# Side-chain substitutions in a minibinder against NAD kinase

The target is an NAD kinase from Pseudomonadota, the enzyme that phosphorylates NAD to make NADP. The site spans helices, strands and loops, mixing small residues and exposed backbone with several asparagines and charged side chains.

Target sequence: MPSQFRTIALIGKPDAPRIADTLAAIHSYLLTSGLEILVEHGCAGLFPRSARTGTMPELARQADIAVVVGGDGTLLGAARSLYAHGVPLVGINLGRLGFLVDISPNEAVDKLHAILSGACRAEERYPLAARLLRNGQTIAQGSAINEVVVHSGSATSMIELETAIDGVFLNSQRSDGLIVSTPTGSTAYALSAGGPILYPTLNATVLAPINPHTLSNRPIVISGDSLVTIAFRPNKEFRAQVSCDNVPFPDVGIEDRIEIRKAERPFRILHPTDYDFFQILRHKLNWSNR

Starting minibinder, 85 residues: SMEEKKKVAKEAEEILKKFEEAGGGEENVEDLRKDIIALLKKYKDSEELRRAILRVYNLFTFYVGELEVGELLRAMFFMLERRFL

Co-folded model of the target and the binder:
Amino acid sequence: MPSQFRTIALIGKPDAPRIADTLAAIHSYLLTSGLEILVEHGCAGLFPRSARTGTMPELARQADIAVVVGGDGTLLGAARSLYAHGVPLVGINLGRLGFLVDISPNEAVDKLHAILSGACRAEERYPLAARLLRNGQTIAQGSAINEVVVHSGSATSMIELETAIDGVFLNSQRSDGLIVSTPTGSTAYALSAGGPILYPTLNATVLAPINPHTLSNRPIVISGDSLVTIAFRPNKEFRAQVSCDNVPFPDVGIEDRIEIRKAERPFRILHPTDYDFFQILRHKLNWSNR
Amino acid sequence: SMEEKKKVAKEAEEILKKFEEAGGGEENVEDLRKDIIALLKKYKDSEELRRAILRVYNLFTFYVGELEVGELLRAMFFMLERRFL
């Protein structure tokens, strides 16, 4: 057995159909392998009463690796809680292939065994870090594995944003909002807004406007090392919202600034050795096979 | 007009309320789609009012707690924008 993994966090979406069978198979494998298991509290009811359980903060402090069973959203939620503690993640789906949950239920034990034995592809992906500044002070902050969105808070009017890259003015645009996306998020909201798909390990950030007033306001890709600053132009009916992976910031004022940059720490995901991002793309986007 | 925009925004919000009362999950998205299309067709002669309707739905996606449902709704709204704007 691998010496580097002793305590395994087990996280699942408790109300998902047939998740119990998959969790039971993984749990049994881990027990017979002599590993310590810490089950996330929300799915504890799917296990024997003798199972060790923990909250997400407890898992973050104690686990060497987290095994997530569910969809990409389940893995994303776990990653947001665990990444700053250096806990790598493994994603197992429930029959529907995801970009992050790429191990099927019938492969789960075999591929998890290989990963825990060191036969894996480790991948680091950097979240974005966002700060809301008022009078030079950080009044809110968050991280986003997929995207930071600055969006109109009014159904009746657009917002007008001034964007700068590393202190250099980029543009001023009227739109419903602006998406600032990681490569991981390039297949999520940014894709729907017309942005390109980025290979996950690229050091890049996508800026994609939401319904811009003019078609000349197209998506732009910049260095992942760049600082993005967003300010608001004066508007009689100002309302704006900012979110990180759909987690909203407090109320935004017209004189506020938003700073977005690469986070200091990546999240790590461990894939099977046969991981193939392009195979996932073909499946998820219904592209032709050979 | 502003009054017309507020009226259609309320109509759009009532459709969202129906969606949430039905459960607000993946299984409810097709009924939501049908209701939104019907509303957009009701206002086929005014791009301004169709934009106001779609803005309500884009705002709503920021309050959807389940990421996968939010992503599905954003993809759907993007396609509706292409069709109706």

All structures here are computed models, and every effect on binding is predicted from them rather than measured.

The binder meets the target mainly through helix 3, helix 4 and the loop between them. Each step modifies the parent sequence, meaning the best design so far, and is compared with it. Substitutions are always in the binder.

## Step 1: Phe62 to Tyr and Arg74 to Met

Engineered into the parent sequence, Phe62 to Tyr and Arg74 to Met are predicted to loosen binding. In the parent, Phe62 on helix 3 lies against the target's Val149, His151 and Tyr189. Binder Arg74 reaches the same tyrosine from helix 4 and hydrogen bonds to target Asn246. The variant cannot be placed reliably, so its contacts are unknown, and the parent stays.

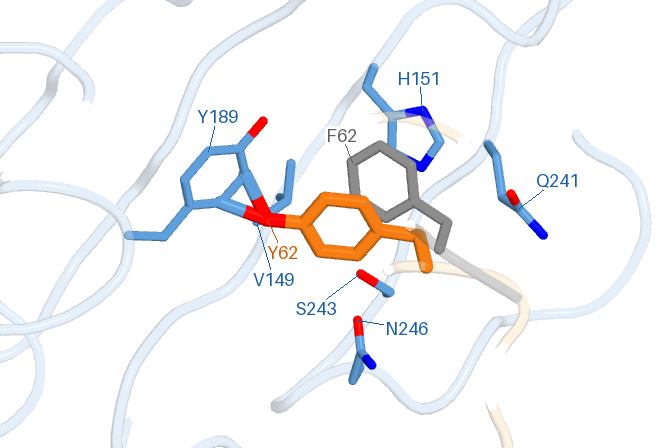
Phe62 to Tyr, with the old side chain gray, the new one orange and target residues, including Val149, His151 and Tyr189, blue. The close-ups each come from a single predicted structure, whose polar contacts are dashed; the text counts only contacts that most of the models share.

## Step 2: Val64 to Ala and Arg74 to Met

According to the prediction, Val64 to Ala and Arg74 to Met make the binder worse at holding the target. Val64, in the loop, bonds to target Asn246 through its backbone, which alanine could still do. Methionine cannot replace arginine's hydrogen bond, a plausible cost, though no dependable model confirms it. Neither is kept.

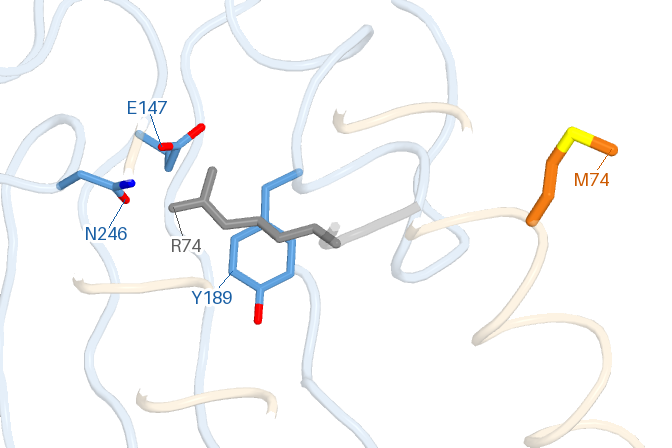
Arg74 to Met, overlaid on the parent's pose, with target Glu147, Tyr189 and Asn246.

## Step 3: Val64 to Gly and Glu68 to Leu

With Val64 to Gly and Glu68 to Leu, the modelled binder appears to bind less tightly. Glu68 on helix 4 rests against target Gly71 and hydrogen bonds to the backbone of target Asp72 and Gly73. The variant's placement is uncertain, but a leucine side chain cannot make those bonds, and glycine may slacken the loop. The parent stands.

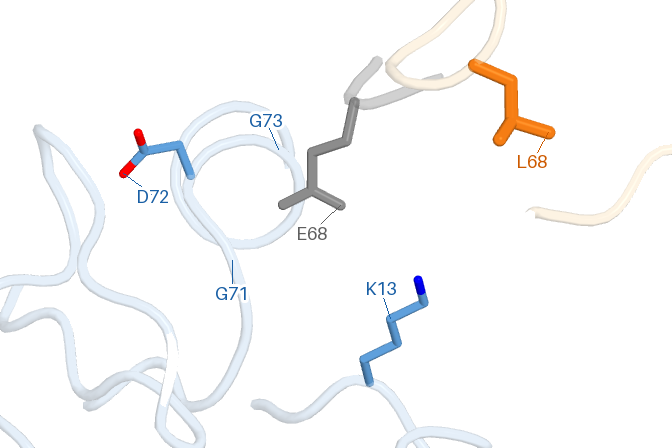
Glu68 to Leu, overlaid on the parent's pose, with target Lys13, Gly71, Asp72 and Gly73.

## Step 4: Tyr63 to Ile and Val64 to Pro

Introducing Tyr63 to Ile and Val64 to Pro weakens predicted binding. Tyr63 ends helix 3 and hydrogen bonds to target Gln241. Isoleucine has no hydroxyl, and proline constrains the loop backbone that meets target Asn246. Either could matter, but no clear binding mode emerges, and both are dropped.

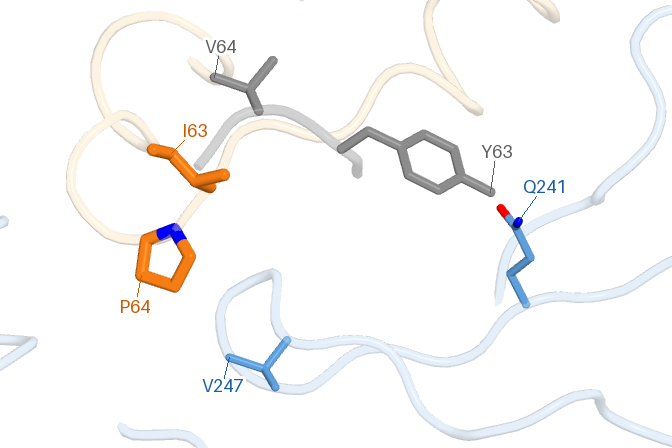
Tyr63 to Ile and Val64 to Pro, overlaid on the parent's pose, with target Gln241 and Val247.

## Step 5: Thr61 to Leu and Val64 to Leu

The prediction is that Thr61 to Leu and Val64 to Leu give a poorer hold on the target. Thr61 on helix 3 only grazes target Asn246, and leucine could in principle retain the backbone bond of binder Val64. These contacts do not explain the loss, and the variant has no trustworthy pose. It is set aside.

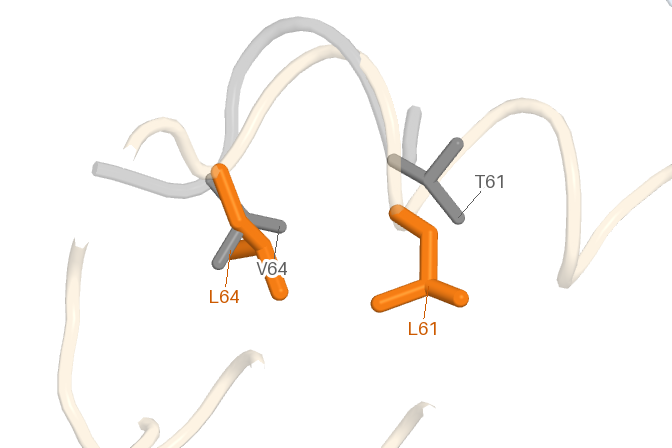
Thr61 to Leu and Val64 to Leu, with no target residue near enough to draw.

## Step 6: Arg55 to Ile and Glu81 to His

Carrying Arg55 to Ile and Glu81 to His, the binder is expected to bind less tightly. Arg55 on helix 3 lies along target Ala155 and Ser157 and forms a salt bridge with target Asp176. Binder Glu81 on helix 4 hydrogen bonds to target Asn211. The new contacts are unresolved, although isoleucine cannot supply the charge for that bridge. The parent is retained.

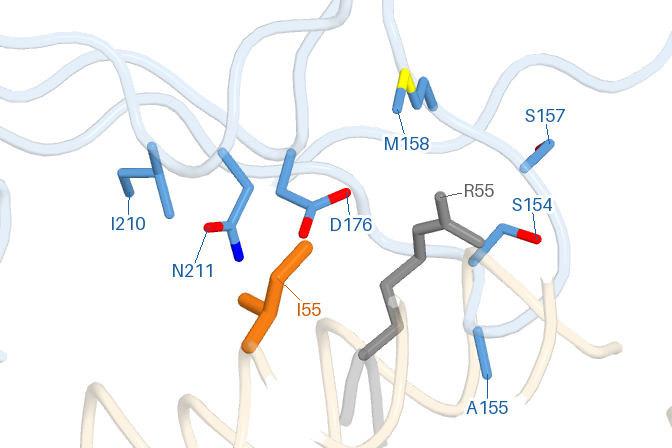
Arg55 to Ile, overlaid on the parent's pose, with target residues including Ala155, Ser157 and Asp176.

## Step 7: Arg55 to Gln and Glu68 to Tyr

Built into the parent sequence, Arg55 to Gln and Glu68 to Tyr loosen computed binding. Glutamine is polar but offers target Asp176 no countercharge, while tyrosine puts a bulky ring where a carboxylate meets the target backbone. Both anchors may suffer, though the variant cannot be positioned with confidence. Neither substitution goes forward.

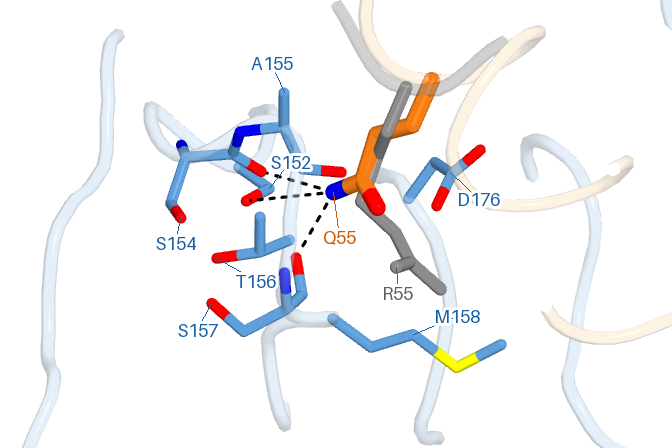
Arg55 to Gln, with target residues including Ala155, Ser157 and Asp176.

## Step 8: Glu71 to Ala and Arg74 to Ile

By the prediction, Glu71 to Ala and Arg74 to Ile leave the binder worse at gripping the target. The original helix 4 residues hydrogen bond to target Asn146 and Asn246, respectively. Nonpolar replacements presumably forfeit those bonds, but there is no reliable complex to inspect. The starting design remains the parent.

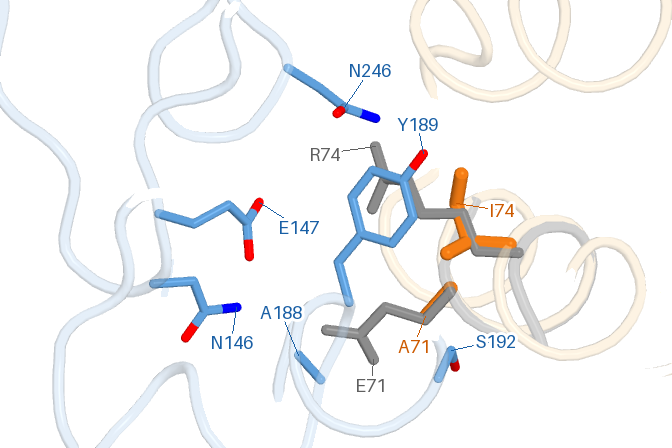
Glu71 to Ala and Arg74 to Ile, overlaid on the parent's pose, with target residues including Asn146, Tyr189 and Asn246.

## Step 9: Tyr63 to Gln and Leu67 to Tyr

With Tyr63 to Gln and Leu67 to Tyr, the modelled binder appears to bind far more tightly. Leu67 on helix 4 touches target Gly73 and Leu76. Tyrosine keeps both contacts and extends to the target's Asn146, Glu147, Asp245 and Asn246, hydrogen bonding to the first two. A ring tipped with a hydroxyl seems well matched to this partly greasy, partly polar surface.

Binder Gln63 gives up the bond to target Gln241 and finds no lasting partner. Elsewhere, binder Arg55, Val56 and Glu71 gain packing against target Met158, Ala155 and Ala188, respectively. The contacts point toward Tyr67, but the substitutions are not tested separately. Both enter the parent sequence.

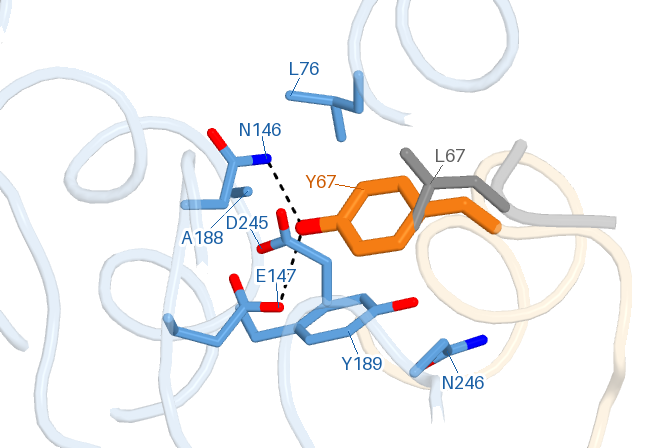
Leu67 to Tyr, with target residues including Leu76, Asn146, Glu147 and Asn246.

## Step 10: Gln63 to Phe and Tyr67 to Phe

Placed in this new parent, Gln63 to Phe and Tyr67 to Phe are predicted to loosen binding sharply. Phe63 merely brushes target Gln241. Phe67 still meets target Gly73 and Leu76 but loses tyrosine's other contacts, including both hydrogen bonds. The backbone bond from binder Val64 to target Asn246 also disappears. This suggests that the hydroxyl matters, although position 63 may contribute. Both are discarded.

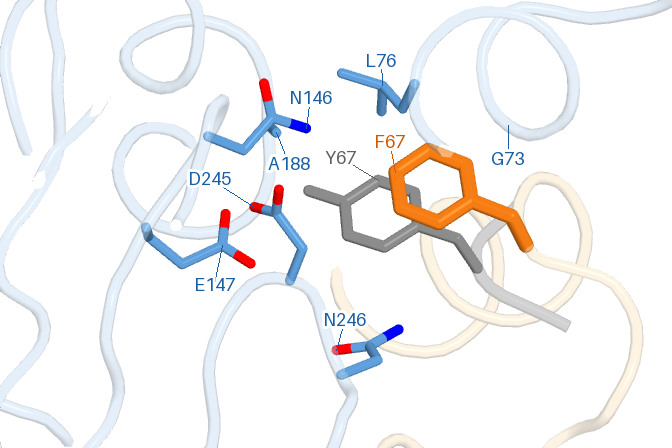
Tyr67 to Phe, with target residues including Gly73, Leu76, Asn146 and Glu147.

## Step 11: Phe77 to Pro and Phe78 to Pro

According to the prediction, Phe77 to Pro and Phe78 to Pro weaken the binder's hold. The two rings on helix 4 rest against target Asn211 and Ser192, respectively, whereas neither proline maintains a contact. Consecutive prolines probably distort the helix too. A few contacts form elsewhere, evidently without compensating, and the parent is unchanged.

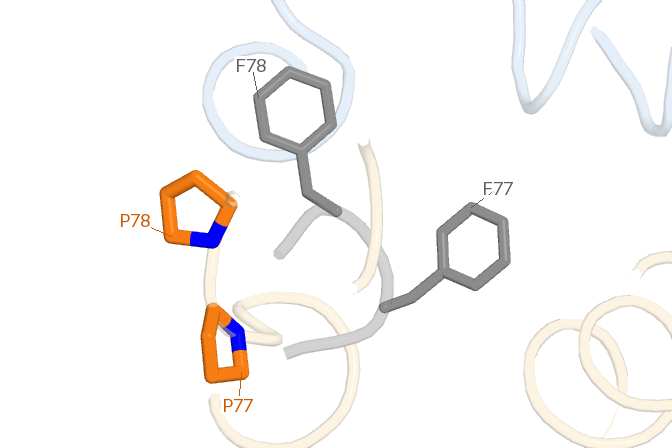
Phe77 to Pro and Phe78 to Pro, with the old binder overlaid on the new pose and no target residue near enough to draw.

## Step 12: Ala52 to Val and Glu81 to Ser

With Ala52 to Val and Glu81 to Ser, the binder is expected to bind more tightly. Ala52 on helix 3 has no stable partner, but the larger valine reaches target Ala155. Binder Glu81 only skims target Asn211 in this parent, and the shorter serine hydrogen bonds to it.

On helix 1, binder Met2 and Lys5 also engage target Thr156, while a few packing contacts lapse, including that of binder Tyr67 with target Glu147. Either substitution could account for the gain, and both are carried forward.

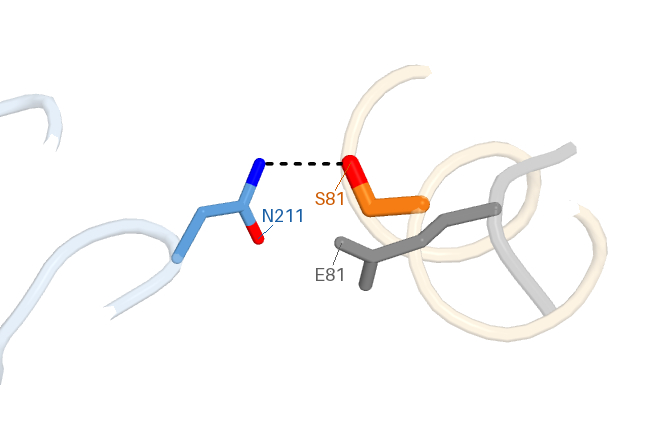
Glu81 to Ser, with target Asn211.

## Step 13: Tyr67 to Gly and Phe78 to Trp

Engineered into the parent sequence, Tyr67 to Gly and Phe78 to Trp greatly weaken predicted binding. Glycine loses the packing against target Gly73 and Leu76 and the bond to target Asn146. Neighbouring binder Glu68 loses its bonds to the target backbone and pairs with target Arg96. Binder Trp78 keeps target Ser192 and Ala193 but trades Tyr189 and Ile210 for Gly194. Removing the tyrosine may unseat the start of helix 4, though the bulkier tryptophan could share the blame. Neither is adopted.

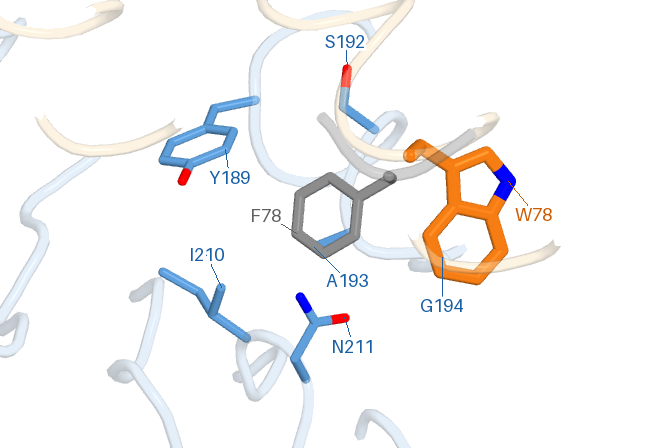
Phe78 to Trp, with target residues including Tyr189, Ser192, Ala193 and Ile210.

## Step 14: Arg55 to His and Tyr67 to Thr

The prediction has Arg55 to His and Tyr67 to Thr making the binder much worse at holding the target. His55 bonds to the backbone of target Ser152 and Ser154 instead of Ala155 and Ser157, and touches target Asp176 without a salt bridge. Binder Thr67 loses the tyrosine's contacts and scarcely reaches target Lys13.

Binder Glu66 loses its bridge to that lysine, and binder Glu68 again loses its bonds to the target backbone. A large side chain at 67 may therefore help position its neighbours. The parent stays.

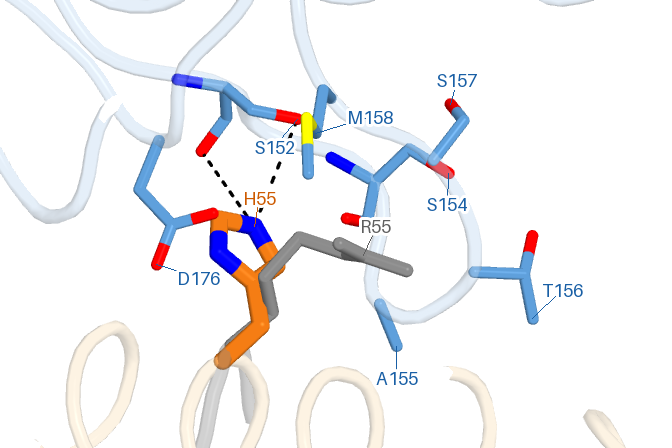
Arg55 to His, with target residues including Ser152, Ser154, Ala155 and Asp176.

## The best design and what the target asks for

The best design comes from step 12 and is predicted to bind far better than the start, with a confidently modelled interface. It carries Ala52 to Val, Tyr63 to Gln, Leu67 to Tyr and Glu81 to Ser.

Final sequence: SMEEKKKVAKEAEEILKKFEEAGGGEENVEDLRKDIIALLKKYKDSEELRRVILRVYNLFTFQVGEYEVGELLRAMFFMLSRRFL

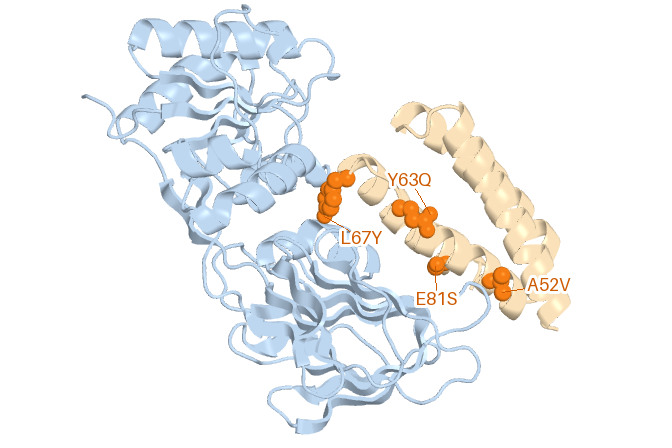
The final complex, with the target pale blue, the binder pale orange and side chains that differ from the start as orange spheres.

Because every substitution comes in a pair, preferences at single positions are inferences. The predictions most clearly favor tyrosine at binder position 67, packing against target Gly73 and Leu76 while bonding to Asn146. They also favor keeping three charged binder residues: Arg55 for target Asp176, Glu68 for the backbone of target Asp72 and Gly73, and Arg74 for target Tyr189 and Asn246.

Around these, the favored design uses phenylalanines at 62, 77 and 78 to cover the target surface that includes Val149, Tyr189 and Ile210. A small hydrophobic residue at 52 suits target Ala155, and a short polar one at 81 suits target Asn211. Position 63 need not touch the target.

The predictions disfavor variants that strip the hydroxyl or ring from binder position 67, neutralize those three charged residues, or put prolines into helix 4. Every variant replacing binder Val64 also fares worse, so that loop residue is best left alone.